The starting design is a 70-residue minibinder with three helices, set against a DUF222 domain-containing protein from Mycolicibacterium mucogenicum (the target sequence may be one domain of it).

Target: MGLTDPAAVEEAYAAYEAAQARLATLDYSGLPIAALLGLLSRRETLRCTAEAVDHQILTAAQTQATAKEIGAKDWPEVLHVRHRISREEARRRVRDTDNLGPRSAITGEPLGPVWELVAAAVAEGAINAEHIAVITWFFGKLPLWAADPI

Starting binder: QFTRRQRLERFIVQLIKARAKRLADGDDGDDDDEFEDLQAEFLQALREANGEDFDGDDVDDFIDALAELV

Here is the predicted structure of the unmutated complex.
């Protein structure tokens, strides 16, 4: 049994939102160029790691319900409508979640992501969604993908 | 205990990290020498995983696509 603590989730997200709001109010214009470039790099790393959290949340949602049960034909449609993103971007997010999100066996036992090492690199902020797209294309060309478990 | 796919994942992640490190260090001169070595190791790993008949054309396209993500 997973031990979800909704209060802990709420507290963490409230703190994150407060921190982000504070970052938005800072005056960056007085920092030297090296510091500014460093901050941009830190923000890019955070953007990459944020994708890993998205994969966990979307996977959990997909485990609890089908898209039909929540009123959509498929999960890309759910994201397209709710997040006001293009259908192409919605399909990308669902595809990346399918490959990089945590999985469970039919027995309920955790399996880890289909691409466990790529998922680890995303979680550490080493690769971004553009890298994932190229990797996804390449792995789609290989015959061994047809034999891998779903 | 890596599966065949995990070996490829490892090499791909190494290629991406190696490329990013060289660009971050500001040395844009002869990046191709080290990248060629990693590419050769990657092709060998692909052939070990898929058999000796694996054609390298898709590998070349993949490496080109990664290079465009500079």
């Amino acid at each position: 049994m997973g031990l979800t603590d909704p209060a802990a989730v709420e507290e963490a997200y409230a703190a994150y939102e407060a921190a982000q709001a504070r970052l938005a109010t800072l005056d960056y214009s007085g920092l030297p160029i090296a510091a500014l470039l460093g901050l941009l790099s830190r923000r890019e790393t955070l953007r990459c790691t944020a994708e890993a959290v998205d994969h966990q949340i979307l996977t959990a949602a997909q485990t609890q319900a089908t898209a039909k049960e929540i009123g959509a034909k498929d999960w890309p449609e759910v994201l397209h409508v709710r997040h006001r993103i293009s259908r192409e971007e919605a399909r990308r997010r669902v595809r990346d979640t399918d490959n990089l999100g945590p999985r469970s066996a039919i027995t309920g036992e955790p399996l880890g992501p289909v691409w466990e090492l790529v998922a680890a690199a995303v979680a550490e902020g080493a690769i971004n969604a553009e890298h994932i797209a190229v990797i996804t294309w390449f792995f789609g060309k290989l015959p061994l993908w047809a034999a891998d478990p779903i | 205990q890596f599966t065949r796919r995990q070996r490829l994942e490892r090499f791909i992640v190494q290629l991406i990290k190696a490329r990013a490190k060289r660009l971050a260090d500001g040395d844009d001169g002869d990046d191709d020498d080290e990248f060629e070595d990693l590419q050769a190791e990657f092709l060998q790993a692909l052939r070990e995983a898929n058999g000796e008949d694996f054609d390298g054309d898709d590998v070349d396209d993949f490496i080109d696509a990664l290079a465009e993500l500079v």

Binder helix 1 runs along the target's W115 to I127 stretch and also reaches I135 and F139. Helix 2 meets target F138, while helix 3 follows the target helix from E130 to K141. All structures here are computed, and every verdict on binding is a prediction from a modeled interface, not a measurement. Each round mutates the template, meaning the best design so far.

## Round 1: A49L

A49->L ranks about the same as the starting design. In helix 2, the alanine has no stable target contact, whereas leucine reaches target W145. Binder T3 and L8 also pick up target D148 and L142. The extra contacts bring no clear benefit, so A49 stays.

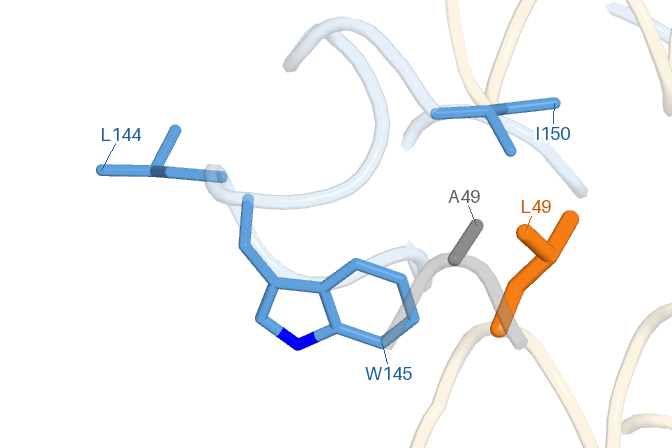
A49L near target L144, W145 and I150, with the old side chain gray, the new one orange and target residues blue. Dashes in these pictures mark polar contacts in a single prediction; a bond that most other predictions lack is treated as absent in the text.

## Round 2: F2K/E9A

F2->K/E9->A ranks far worse and is discarded. In the template, F2 rests on target L117, while E9 lies against W115, L117, V118 and F139 and hydrogen bonds to the backbone of E116, L117 and V118. The mutant cannot be placed reliably, so its contacts are unknown. Alanine cannot make those side-chain hydrogen bonds, a plausible cause, but the loss of the F2 ring may matter too.

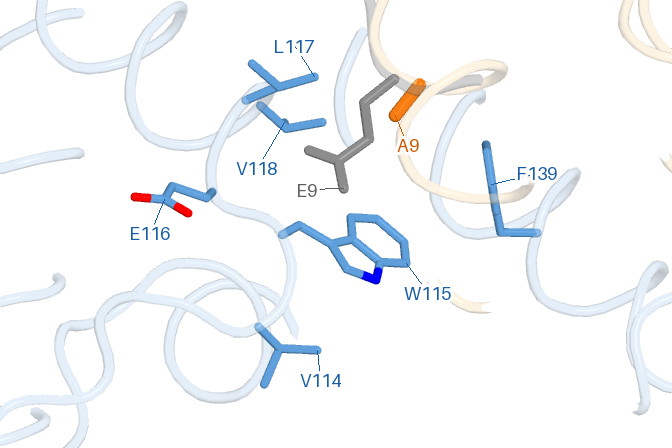
E9A beside target V114 to V118 and F139.

## Round 3: L69H

L69->H leaves the ranking essentially unchanged. Near the end of helix 3, leucine touches target E130 and H131, and histidine touches E130 and V134. Binder D58 also gains a salt bridge to target K141. This edge position seems to tolerate a polar ring, but the template keeps leucine.

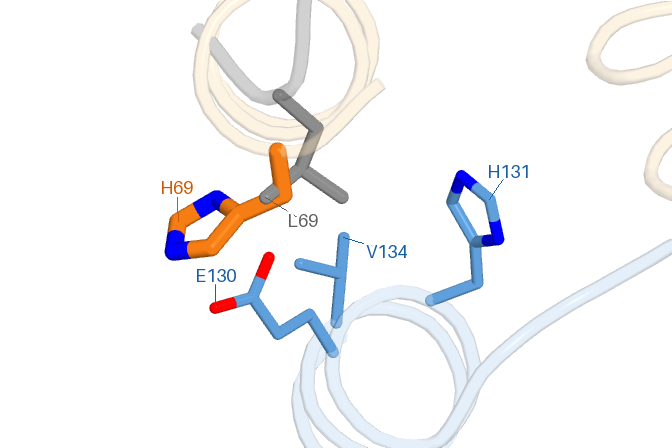
L69H with target E130, H131 and V134.

## Round 4: N50L/V70Q

N50->L/V70->Q is predicted to boost binding, and both mutations enter the template. In helix 2, N50 only grazes target P143, but leucine settles against L142, P143 and W145, a nonpolar patch that should suit it better than an amide. The terminal V70 has no lasting contact, and glutamine just brushes H131. Elsewhere, binder T3 gains target A147 and D148, while binder F54 loses L142. L50 looks the likelier contributor, though neither mutation is tested alone.

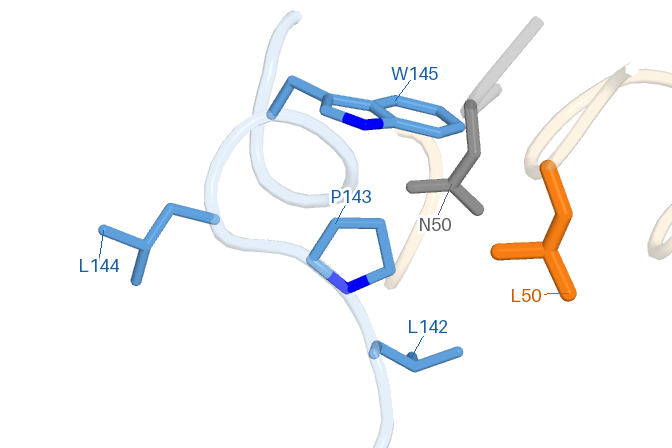
N50L next to target L142, P143, L144 and W145.

## Round 5: D58Y

D58->Y ranks better and is carried forward. The helix 3 aspartate contacts only target K141. Tyrosine spreads across W137, F138, K141 and L142 and hydrogen bonds to the F138 backbone. A ring can cover both hydrophobic residues and the aliphatic stem of a lysine, which probably explains the gain. Helix 1 adds contacts too, including binder I12 with target F138.

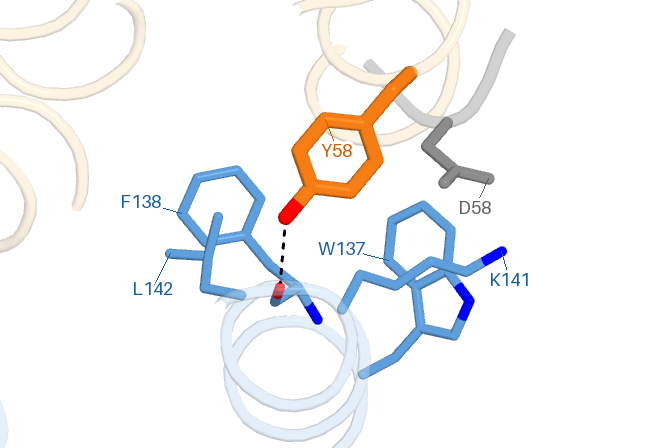
D58Y among target W137, F138, K141 and L142.

## Round 6: E9R

E9->R is predicted to diminish binding sharply, so the template keeps E9. Arginine still touches target W115, V118 and F139, but loses L117 and the hydrogen bonds to the E116 to V118 backbone. Binder F2 and Q6 lose their holds on target L117 and E116, while R5 shifts toward A146 and D148. Backbone NH groups at the start of a helix, as here, typically want an acceptor, and arginine's side chain offers only donors.

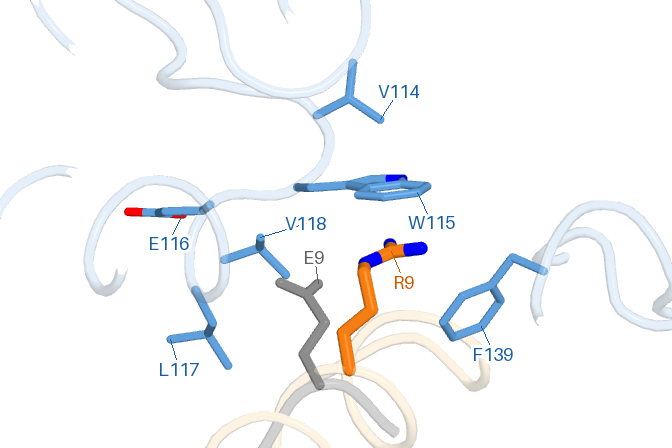
E9R at target V114 to V118 and F139.

## Round 7: I12M

With I12->M the design ranks better and becomes the template. Both side chains contact target I135, F138 and F139 from helix 1, so the partners alone do not explain the gain. Flexible, unbranched methionine may simply fit them more closely. Binder I16 gains target I135, A65 gains W137, and D61 forms a salt bridge with K141. Meanwhile binder L50 loses L142, and Y58 loses W137 and its backbone hydrogen bond, suggesting that this bond is dispensable.

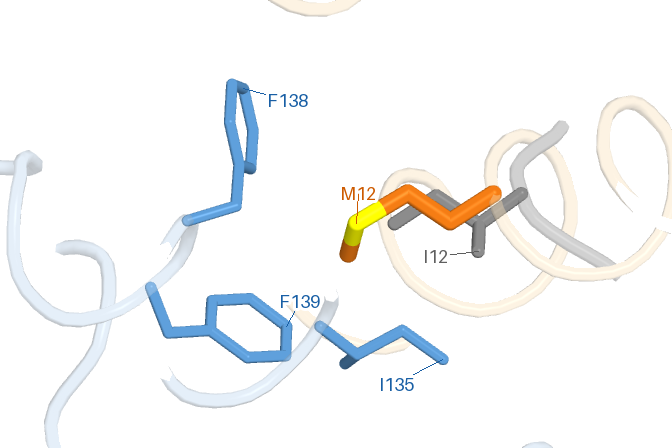
I12M against target I135, F138 and F139.

## Round 8: A49N

A49->N makes no appreciable difference to predicted binding. Alanine now skims target W145, and asparagine does no more. The amide finds no hydrogen-bonding partner on the target, and the mutation is dropped.

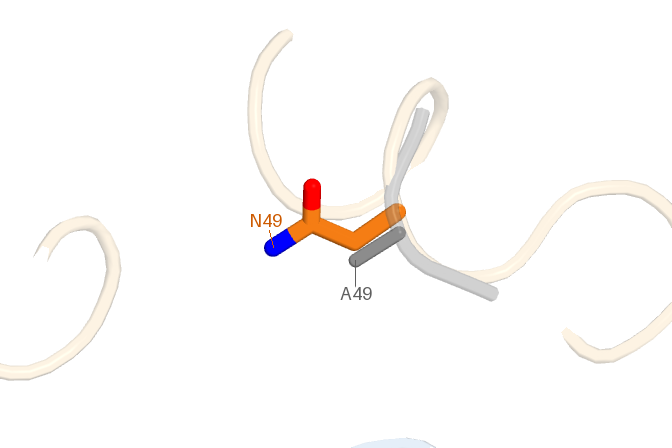
A49N, with no target residue close enough to be drawn.

## Round 9: R10D/L66P

R10->D/L66->P ranks far below the template and is not kept. Binder position 10 only grazes target L117 as either residue. L66 sits on target V134, whereas proline has no stable contact. The pose shifts: binder F35 and F42 meet V134, Y58 leaves F138, L50 leaves P143, and the D61 salt bridge disappears. Proline lacks the backbone NH a helix needs, so a distorted helix 3 is the likely cause, although the charge reversal at position 10 may contribute.

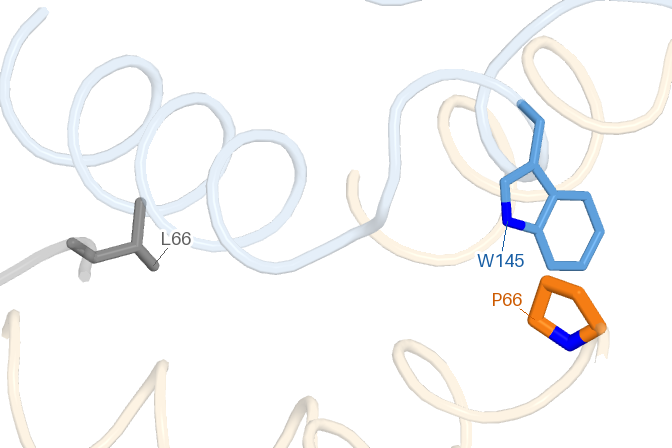
L66P with target W145, the old binder laid onto the new pose.

## Round 10: I16T/D61M

I16->T/D61->M ranks level with the template, which stays as it is. The smaller threonine keeps target I127 and H131 but no longer reaches I135. Methionine gives up the salt bridge to K141, while still touching that lysine and adding W137 and F138. Binder F2, Q6 and L8 also lose contacts. Gains and losses may cancel, but the pair cannot be separated.

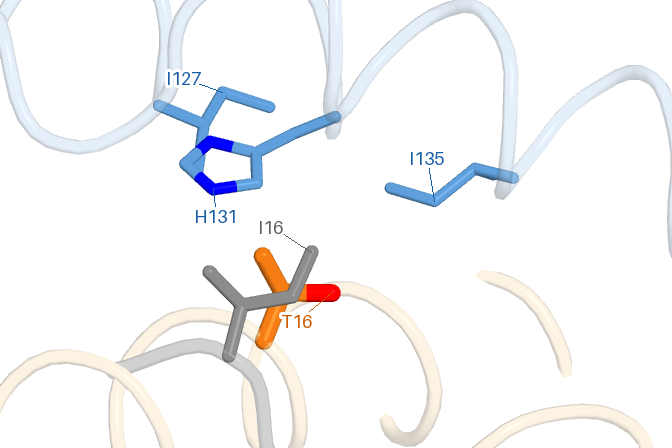
I16T near target I127, H131 and I135.

## Round 11: D64A

Predicted binding holds steady with D64->A. Neither residue at this helix 3 position has a consistent target contact, so the charge appears unimportant to the interface. New contacts from binder T3 to target I150 and from D53 to W145 bring no clear gain, and D64 remains.

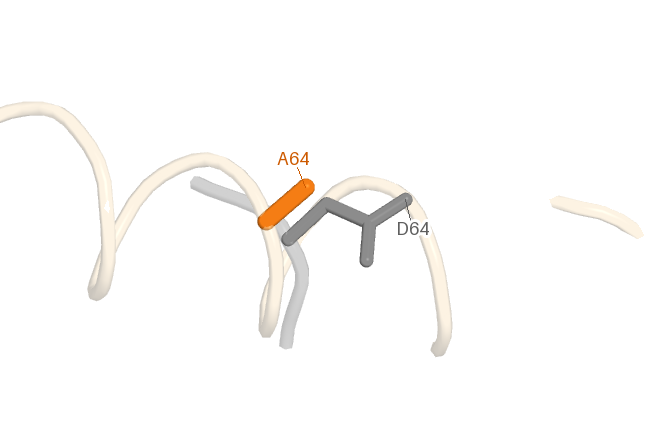
D64A, with no target residue near enough to show.

## Round 12: A49G

A49->G also ranks about the same and is left out. Glycine, like alanine, makes only glancing contact with target W145, and binder D53 gains contact with that ring. With leucine, asparagine and glycine all neutral, position 49 seems to contribute little.

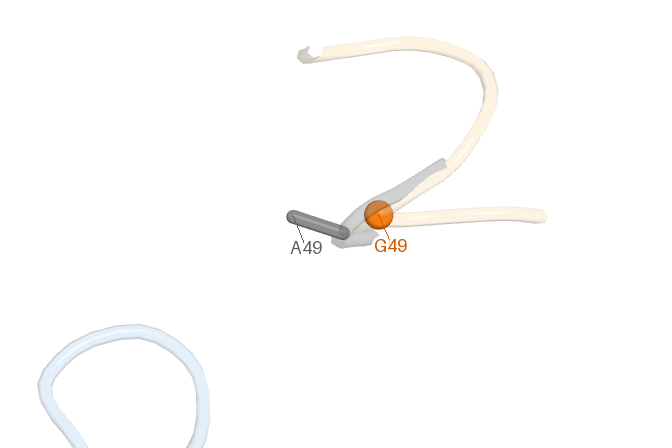
A49G, with no target residue within drawing range.

## Round 13: F42V

F42->V causes a large drop in predicted binding and is rejected. The helix 2 phenylalanine lies against target F138, which valine no longer reaches. Binder L46 also loses F138, L66 loses V134, and Q6 loses its hydrogen bond to E116. Losses across all three helices suggest that the ring supports the binder's shape as well as touching the target.

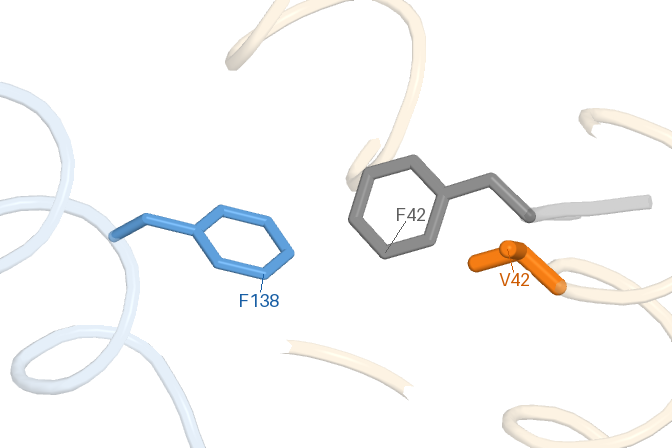
F42V opposite target F138.

## Round 14: R5Q/E9Q/R10Y

R5->Q/E9->Q/R10->Y ranks better, and all three mutations join the template. Q5 keeps target F139, gives up W115 and hydrogen bonds to the A147 backbone. Q9 preserves the glutamate's contacts, including the hydrogen bonds to the E116 to V118 backbone. Y10, like arginine, merely brushes L117, and binder Q6 loses its bond to E116. The credit cannot be assigned, but position 9 evidently does not need a negative charge. Glutamine's carbonyl oxygen can serve as the acceptor.

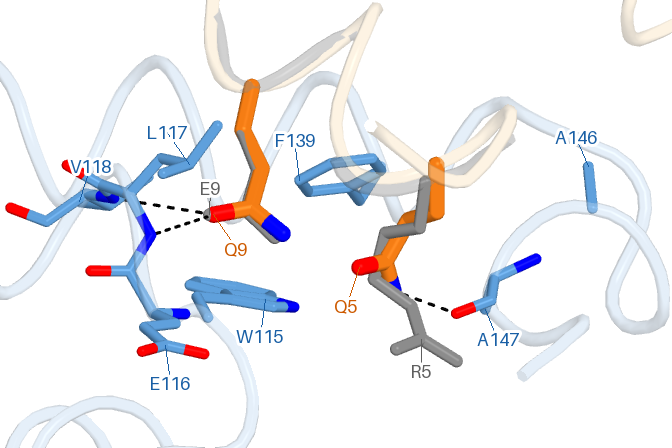
E9Q and R5Q with target W115 to V118, F139, A146 and A147.

## Round 15: Q14E

Q14->E is neutral for predicted binding. Neither side chain engages the target from this helix 1 position, so the added charge probably faces solvent. The template retains Q14.

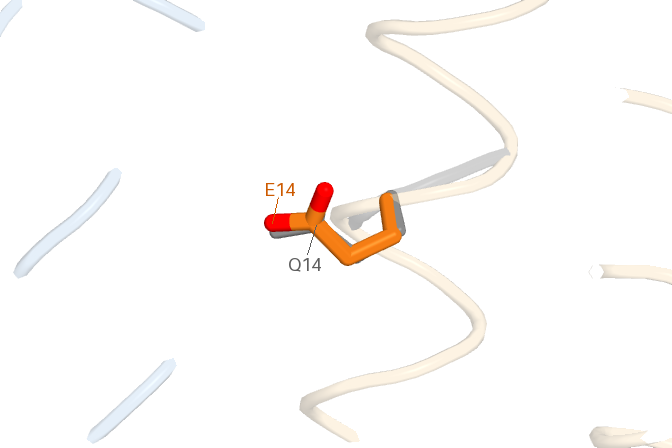
Q14E, with no target residue close enough to appear.

## Round 16: F2W/Q9M/Y10M

F2->W/Q9->M/Y10->M ranks worse and is set aside. W2 keeps target L117, and M10 touches it as lightly as tyrosine does. M9 retains W115, V118 and F139 but loses L117 and the backbone hydrogen bonds. Binder V13 also loses target A121, while R4 gains I150. The mutations are not separated, but the missing hydrogen bonds fit the pattern seen with alanine and arginine at position 9.

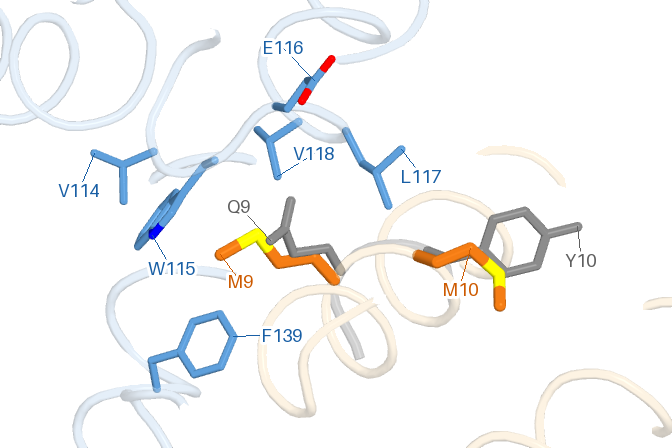
Q9M and Y10M beside target V114 to V118 and F139.

## What the predictions favor

The best design comes from round 14 and carries R5->Q/E9->Q/R10->Y/I12->M/N50->L/D58->Y/V70->Q. It ranks far better than the start, with a confidently predicted interface.

Best design: QFTRQQRLQYFMVQLIKARAKRLADGDDGDDDDEFEDLQAEFLQALREALGEDFDGDYVDDFIDALAELQ

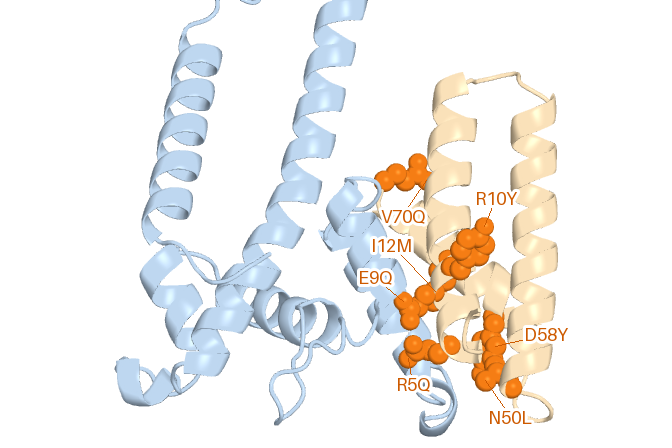
The final complex, with the target pale blue, the binder pale orange and side chains that differ from the start as orange spheres.

The predictions favor a hydrogen-bond acceptor, glutamine or glutamate, at binder position 9, facing the target's E116 to V118 backbone. They also favor hydrophobic cover around target F138: methionine at binder position 12, phenylalanine at 42 and tyrosine at 58, supported by L46 and F62. Leucine at 50 near target P143 and glutamine at 5 near A147 belong to the best design, though each arrives with other mutations.

Binder positions 14, 49, 64 and 69 tolerate the substitutions tried. The changes to avoid are arginine at 9 and a small side chain like valine at 42. On less direct evidence, the same goes for alanine or methionine at 9, and for proline at 66, where leucine holds helix 3 against target V134.